A binder for this site on a YezG family antitoxin from Bacillaceae had to reconcile two kinds of chemistry. Hydrophobic side chains on the target's helical surface lay among acidic and basic ones, while nearby strands and loops offered backbone groups for hydrogen bonding. The problem was to cover the greasy surface without leaving buried polar groups unpartnered.

The target sequence was: MKKRITLNMVKNLIKMTEGIAKDREEMDNLVLNEAEGNHTSFENELQTLYRKLTQKISDMIPVEWGSFYFNGEVKDGEGGVYFFYKVVGEENEYQYSHLIPRTYQVEKKAYNHSLHELFHLTVQLQNVFMENQQEPWYSVTMIVNDETKLKVHFSYVNWNDSLFGPSARIKYFEYKYLSRELADEKDKEQMMKMKRYEEDFNSNNQ

The starting design, a 67-residue minibinder, was: MRRLLDRPSMGLIRFLLAALREFAERVERNGDDDGSVPATPEFERVARQVRRAERRQKRWRRRVLAQ

Modelled complex:
């Protein structure tokens, strides 16, 4: 038997969805007001920015997601951000952040602005390290797994001084964190060279 | 941090609203004499996602208020 859709049915779903947004806004305000504190420690600043970053990434994904893998690079206020995510029910595939507008018909200029905002938060995170006399990292990786546990890794590897460009660095991230199989022998050699560069850097800068 | 990721994302909410508004325009434009159109698999998917998101939001609300 085929169902039929009336305008009233669609309007009721719209009202329900708008109600979800309103309830979320009200409850988020309660959570943030409850969490408001007078702590000014370095650790509290980090946790605040971790929360802002992960919430921003989650809010940029227009589907129910199971996990995401974020990377941000910052040197002298310049760099970039990207993430990969897995959709609930599609656990063997990851999706690239910059394909969201095409995949889900999200307005591209608004989405690119969101990517810029995500980069700005990443710069703020680096600034917190510098303002607290900590060595500034050049990249940060944030992973939220299926159990919504956050893992954060900082890297001091200076890829800007390397011969490896942004596209190669994204591919290396996929190789390292997403278990991407490499079909091309040239790609395999490049990944091994990037791995050696990283290992040599870490050995010299303990 | 876990609490703020357990509720529907704004990306999902905006996607659902955009899809529903497009369906509303389709019904207004293409409705039969009784003002209806046949249900599509796409509409059914969106409707399920809305109901699931509502359940997630209600569960999250309950969890927040219990603390």

Everything said here about structures and binding comes from computed predictions, not measurements. The binder met the target through an N-terminal loop, two helices and a short strand between them. Each mutant was compared with the parent sequence, meaning the best design up to that point.

## Mutant 1: I13S+R14Y

With I13S+R14Y the modelled interface deteriorated sharply, and the parent sequence was kept. In the binder's first helix, Ile13 had rested against target Ile20 and Ala21, which the small, polar serine only grazed. Binder Arg14 had hydrogen-bonded to the backbone of target Asp59, whereas tyrosine found no lasting partner. Either loss could have been costly, and the pair did not separate them.

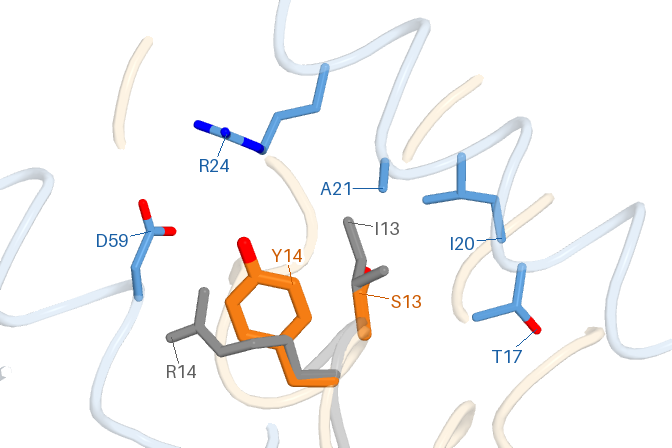
The I13S+R14Y mutations, with old side chains in gray, new ones in orange, and target Thr17, Ile20, Ala21, Arg24 and Asp59 in blue. Each close-up shows one of several predicted models, with close polar atoms joined by dashes; a bond that most other predictions lack is treated as absent in the text.

## Mutant 2: D34G+E54D

D34G+E54D was predicted to be helpful and became the parent sequence. Glycine removed a marginal contact between binder loop residue Asp34 and target Arg4. In the binder's second helix, the shorter Asp54 lay against target Met16 and Ile20, as glutamate had. Elsewhere, binder Pro8 gained contact with target Ile20, and binder Ser36 with target Thr6. A subtle resettling may have helped, but the mutated residues' own contacts did not explain the gain.

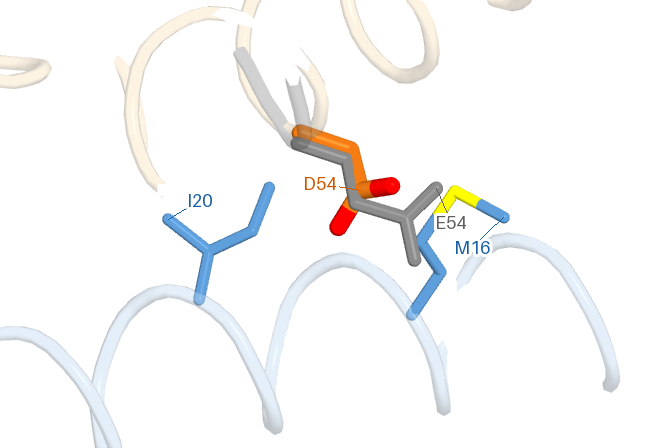
The E54D mutation beside target Met16 and Ile20.

## Mutant 3: V27N+P38E

By the model, V27N+P38E left binding about as likely as before, so it was not adopted. In the binder's first helix, Asn27 stayed against target Leu7 and exchanged valine's contact with target Thr6 for a hydrogen bond to the backbone of target Ile5. In the binder's strand, Glu38 formed a salt bridge with target Lys2 in place of proline's contact with target Arg4. Lost packing, including binder Phe23 against target Val10, may have offset these polar gains.

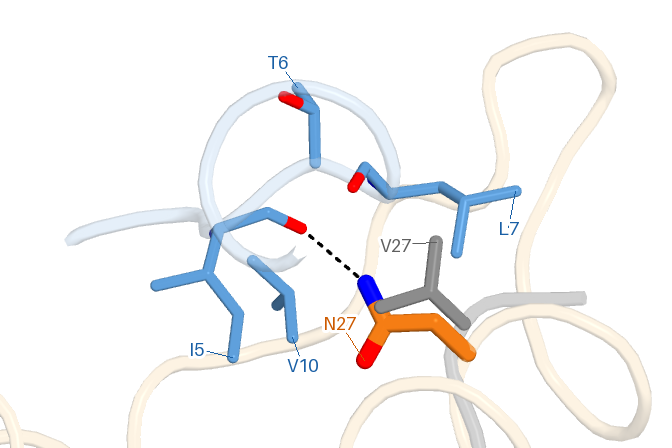
The V27N mutation with target Ile5, Thr6, Leu7 and Val10.

## Mutant 4: Q57D+W60M

Q57D+W60M was predicted to be harmless but no advance, and the parent sequence stood. In the binder's second helix, Asp57 replaced a hydrogen bond to target Asp23 with a close approach of like charges. Binder Met60 reached only target Met27, where tryptophan had also covered Asp28 and Val31. A new salt bridge from binder Arg61 to target Glu26 may have compensated, or this end of the helix may simply have been tolerant.

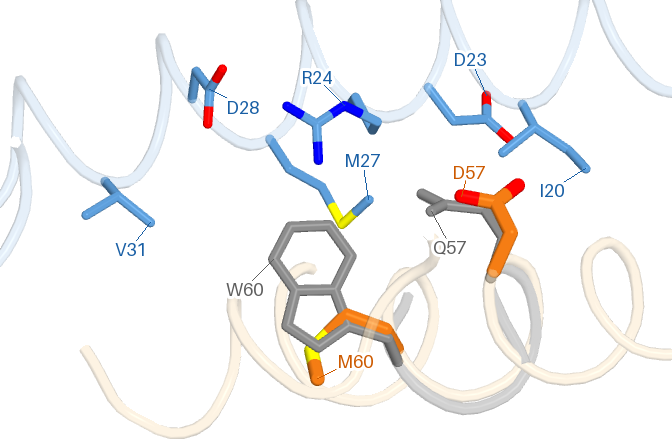
The Q57D+W60M mutations with target Ile20, Asp23, Arg24, Met27, Asp28 and Val31.

## Mutant 5: R52G

R52G made the design less likely to bind, by the model, and was discarded. Arg52, in the binder's second helix, had lain along target Glu64 and formed a salt bridge with it, while glycine made no stable contact. The missing charge pair was a likely cause, although glycine also tends to destabilize helices.

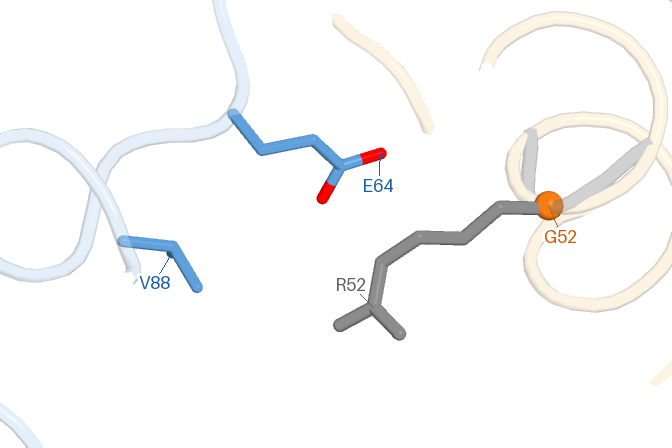
The R52G mutation with target Glu64 and Val88.

## Mutant 6: M10D+L20A

The modelled interface deteriorated under M10D+L20A, so neither first-helix mutation was kept. Binder Leu20 had spanned the hydrophobic patch of target Val10, Leu13 and Ile14, which alanine scarcely reached. Binder Asp10 retained the backbone hydrogen bond to target Asp59 but lost methionine's contact with target Arg24. Uncovering the patch and placing one acid beside another were both plausible penalties.

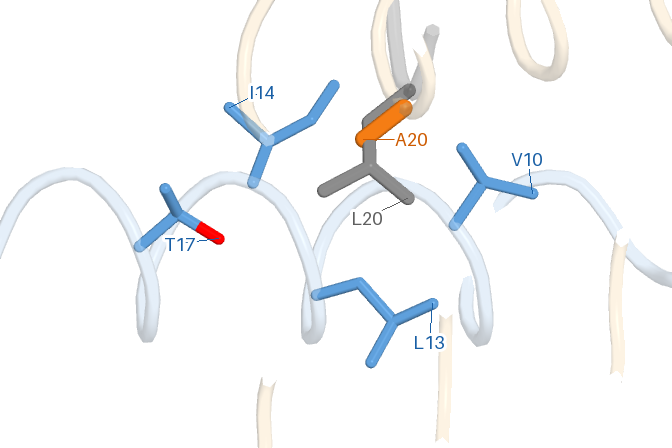
The L20A mutation facing target Val10, Leu13, Ile14 and Thr17.

## Mutant 7: D6H

D6H was predicted to be harmful, leaving the parent sequence in place. In the binder's N-terminal loop, Asp6 had only brushed target Thr148, and histidine made fuller contact with it. The contacts did not explain this result, a reminder that touching more of a target need not be an advantage.

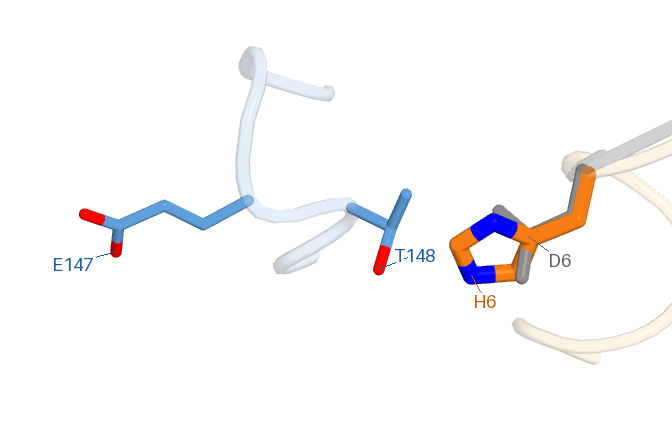
The D6H mutation near target Glu147 and Thr148.

## Mutant 8: M10Y+E22R

With M10Y+E22R the modelled interface improved, and both first-helix mutations entered the parent sequence. Binder Tyr10 preserved methionine's contacts with target Arg24 and Asp59, including the backbone hydrogen bond to the latter. Binder position 22 had no persistent target contact before or after. An aromatic ring may have suited the flat end of the target's arginine, but the charge reversal could also have mattered against this acid-rich site, so neither mutation could be credited alone.

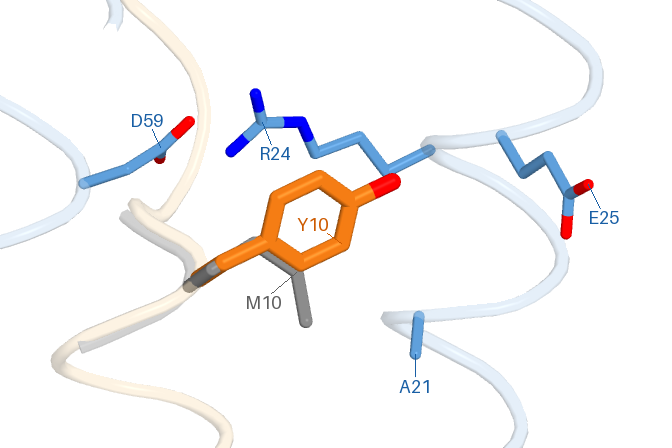
The M10Y mutation among target Ala21, Arg24, Glu25 and Asp59.

## Mutant 9: S36K

S36K left the modelled interface essentially level and was set aside. In the binder's strand, lysine still touched target Arg4 and Thr6 but lost serine's hydrogen bonding to that arginine. Binder Leu17 also lost contact with target Ile14, and binder Trp60 with target Val31. The hydrogen bonds at this position appeared dispensable.

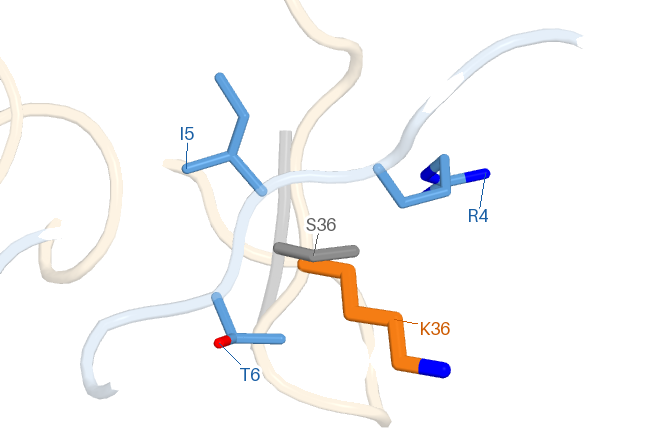
The S36K mutation alongside target Arg4, Ile5 and Thr6.

## Mutant 10: L12H

The L12H mutant was more likely to bind, by the model, and became the parent sequence. Near the start of the binder's first helix, histidine kept leucine's contacts with target Pro62 and Val63, and its backbone formed a hydrogen bond with that of target Ile61. Because this bond joined main-chain atoms, histidine may have helped indirectly, by seating the helix better against the target loop. Binder Tyr10 also reached target Ala21, although some contacts lapsed, including the salt bridge from binder Asp32 to target Arg4.

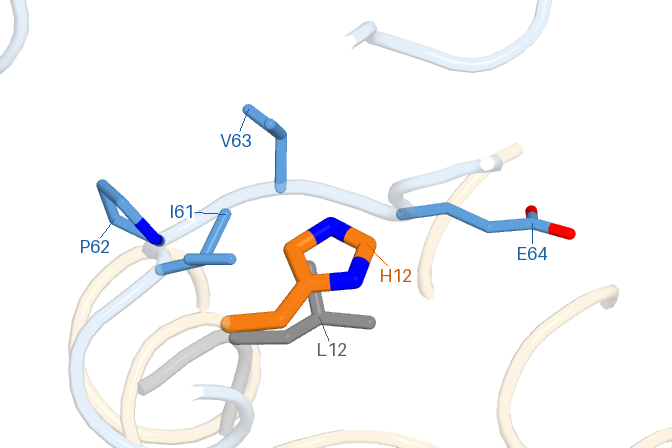
The L12H mutation with target Ile61, Pro62, Val63 and Glu64.

## Mutant 11: I13L

I13L was predicted to be neutral and was not carried forward. Binder Leu13 covered target Ile20 and Ala21, as isoleucine had, and also reached target Thr17. Taken with the earlier serine-containing pair, this suggested that hydrophobic bulk mattered more here than exact branching.

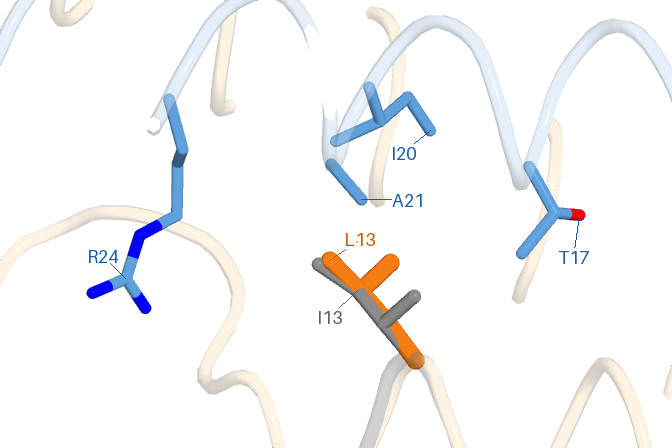
The I13L mutation with target Thr17, Ile20, Ala21 and Arg24.

## Mutant 12: R7Q+Y10R

R7Q+Y10R lowered the modelled likelihood of binding and was dropped. Arg7, in the binder's N-terminal loop, had made a salt bridge with target Asp28 and a hydrogen bond with target Gln55. Glutamine replaced these with a hydrogen bond to the aspartate. Binder Arg10 gained salt bridges to target Glu25, Asp28 and Asp59, but sat close to the like charge of target Arg24 and lost tyrosine's contact with target Ala21. The new charge pairs apparently did not repay these costs and the lost packing of binder Leu17 against target Ile14 and Glu18.

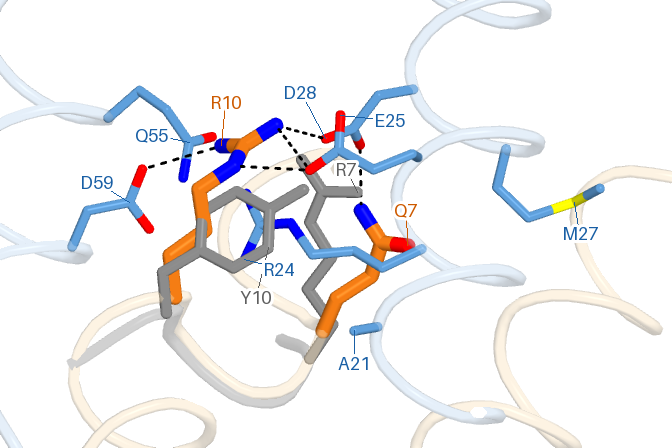
The R7Q+Y10R mutations with target Ala21, Arg24, Glu25, Met27, Asp28, Gln55 and Asp59.

## Mutant 13: R7G+V64E

R7G+V64E was predicted to be very harmful, and the parent sequence was retained. Binder Gly7 gave up arginine's links to target Asp28 and Gln55 and hardly reached target Arg24. Near the end of the binder's second helix, Glu64 set a charged side chain against target Met27 and Val31, close to the like charge of target Glu34. Both a loosened loop and a poorly placed acid could have contributed.

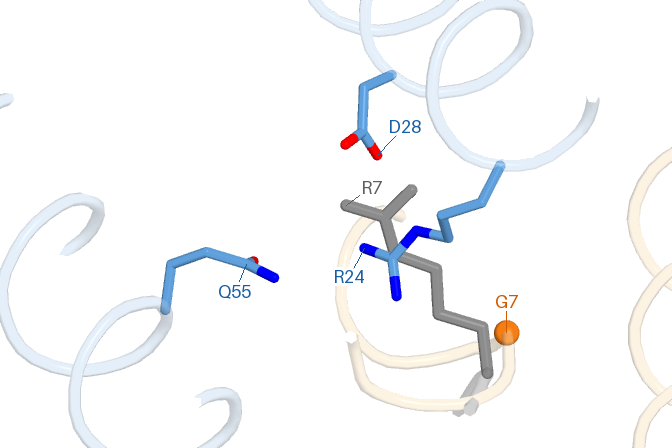
The R7G mutation with target Arg24, Asp28 and Gln55.

## Mutant 14: R3L+G11A

The modelled interface held steady with R3L+G11A, which was not adopted. In the binder's N-terminal loop, Leu3 lost arginine's hydrogen bond to target Thr148 but still touched it, and also reached target Leu150. In the binder's first helix, Ala11 kept the main-chain hydrogen bond to target Asp59 and nestled against target Met60, Ile61 and Pro62. There seemed to be room for a methyl group, although binder Ser9 lost its hydrogen bond to the backbone of target Ser58.

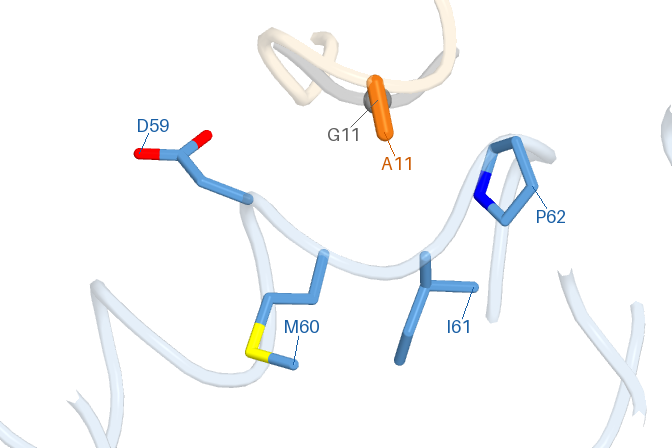
The G11A mutation beside target Asp59, Met60, Ile61 and Pro62.

## Mutant 15: A47F

A47F made no appreciable difference to predicted binding, so the parent sequence stayed. In the binder's second helix, phenylalanine settled against target Leu13, which alanine had only skimmed. Binder Leu20, Phe43 and Val50 already contacted that residue, so further cover may have been redundant.

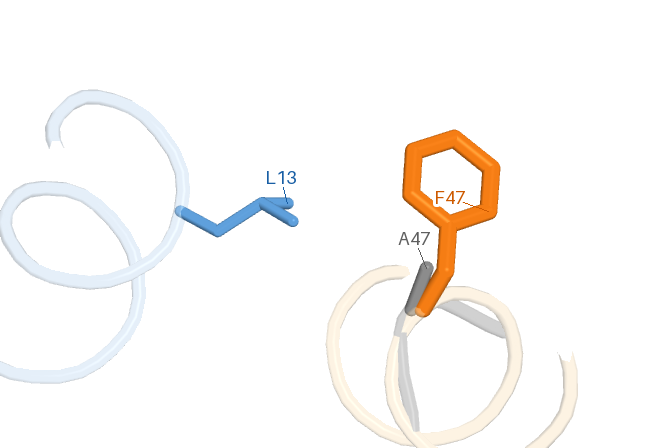
The A47F mutation next to target Leu13.

## The resulting design

The best design overall was mutant 10, which carried M10Y+L12H+E22R+D34G+E54D relative to the start. By the model, it was far more likely to bind than the starting design, and its interface was predicted with confidence.

Its sequence was: MRRLLDRPSYGHIRFLLAALRRFAERVERNGDDGGSVPATPEFERVARQVRRADRRQKRWRRRVLAQ

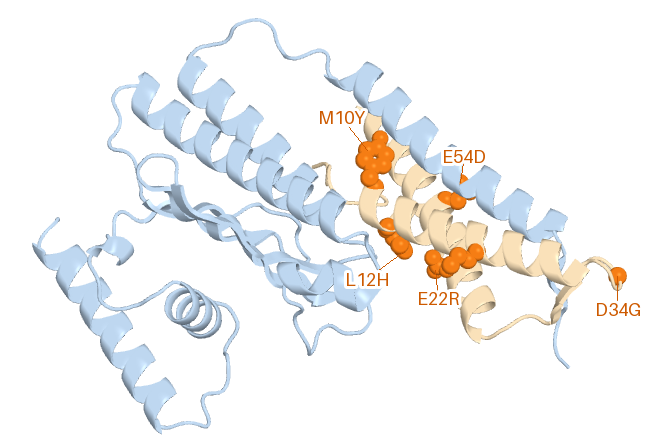
The whole final complex, with the target in pale blue, the binder in pale orange, and side chains that differ from the start as orange spheres.

The predictions favored a binder with substantial hydrophobic side chains on its first helix: isoleucine or leucine at position 13 against target Ile20 and Ala21, and leucine at 20 against target Val10, Leu13 and Ile14. At the start of that helix, they favored tyrosine at 10 and histidine at 12, with a small residue at 11 and backbone hydrogen bonds to target Asp59 and Ile61. Arginines at binder positions 7 and 52 supplied partners for target Asp28 and Glu64. Among these positions, only 12, 13 and 52 were probed by single mutations, so the other preferences remained less certain.

The predictions argued against shrinking those hydrophobic or arginine side chains, and against replacing binder Asp6 with histidine. Paired mutations also cast doubt on a charge at binder position 10, tyrosine at 14 and an acid at 64. Binder positions 3, 27, 36, 38, 47, 57 and 60 tolerated the changes tried, and extra packing or salt bridges did not by themselves ensure a better modelled interface.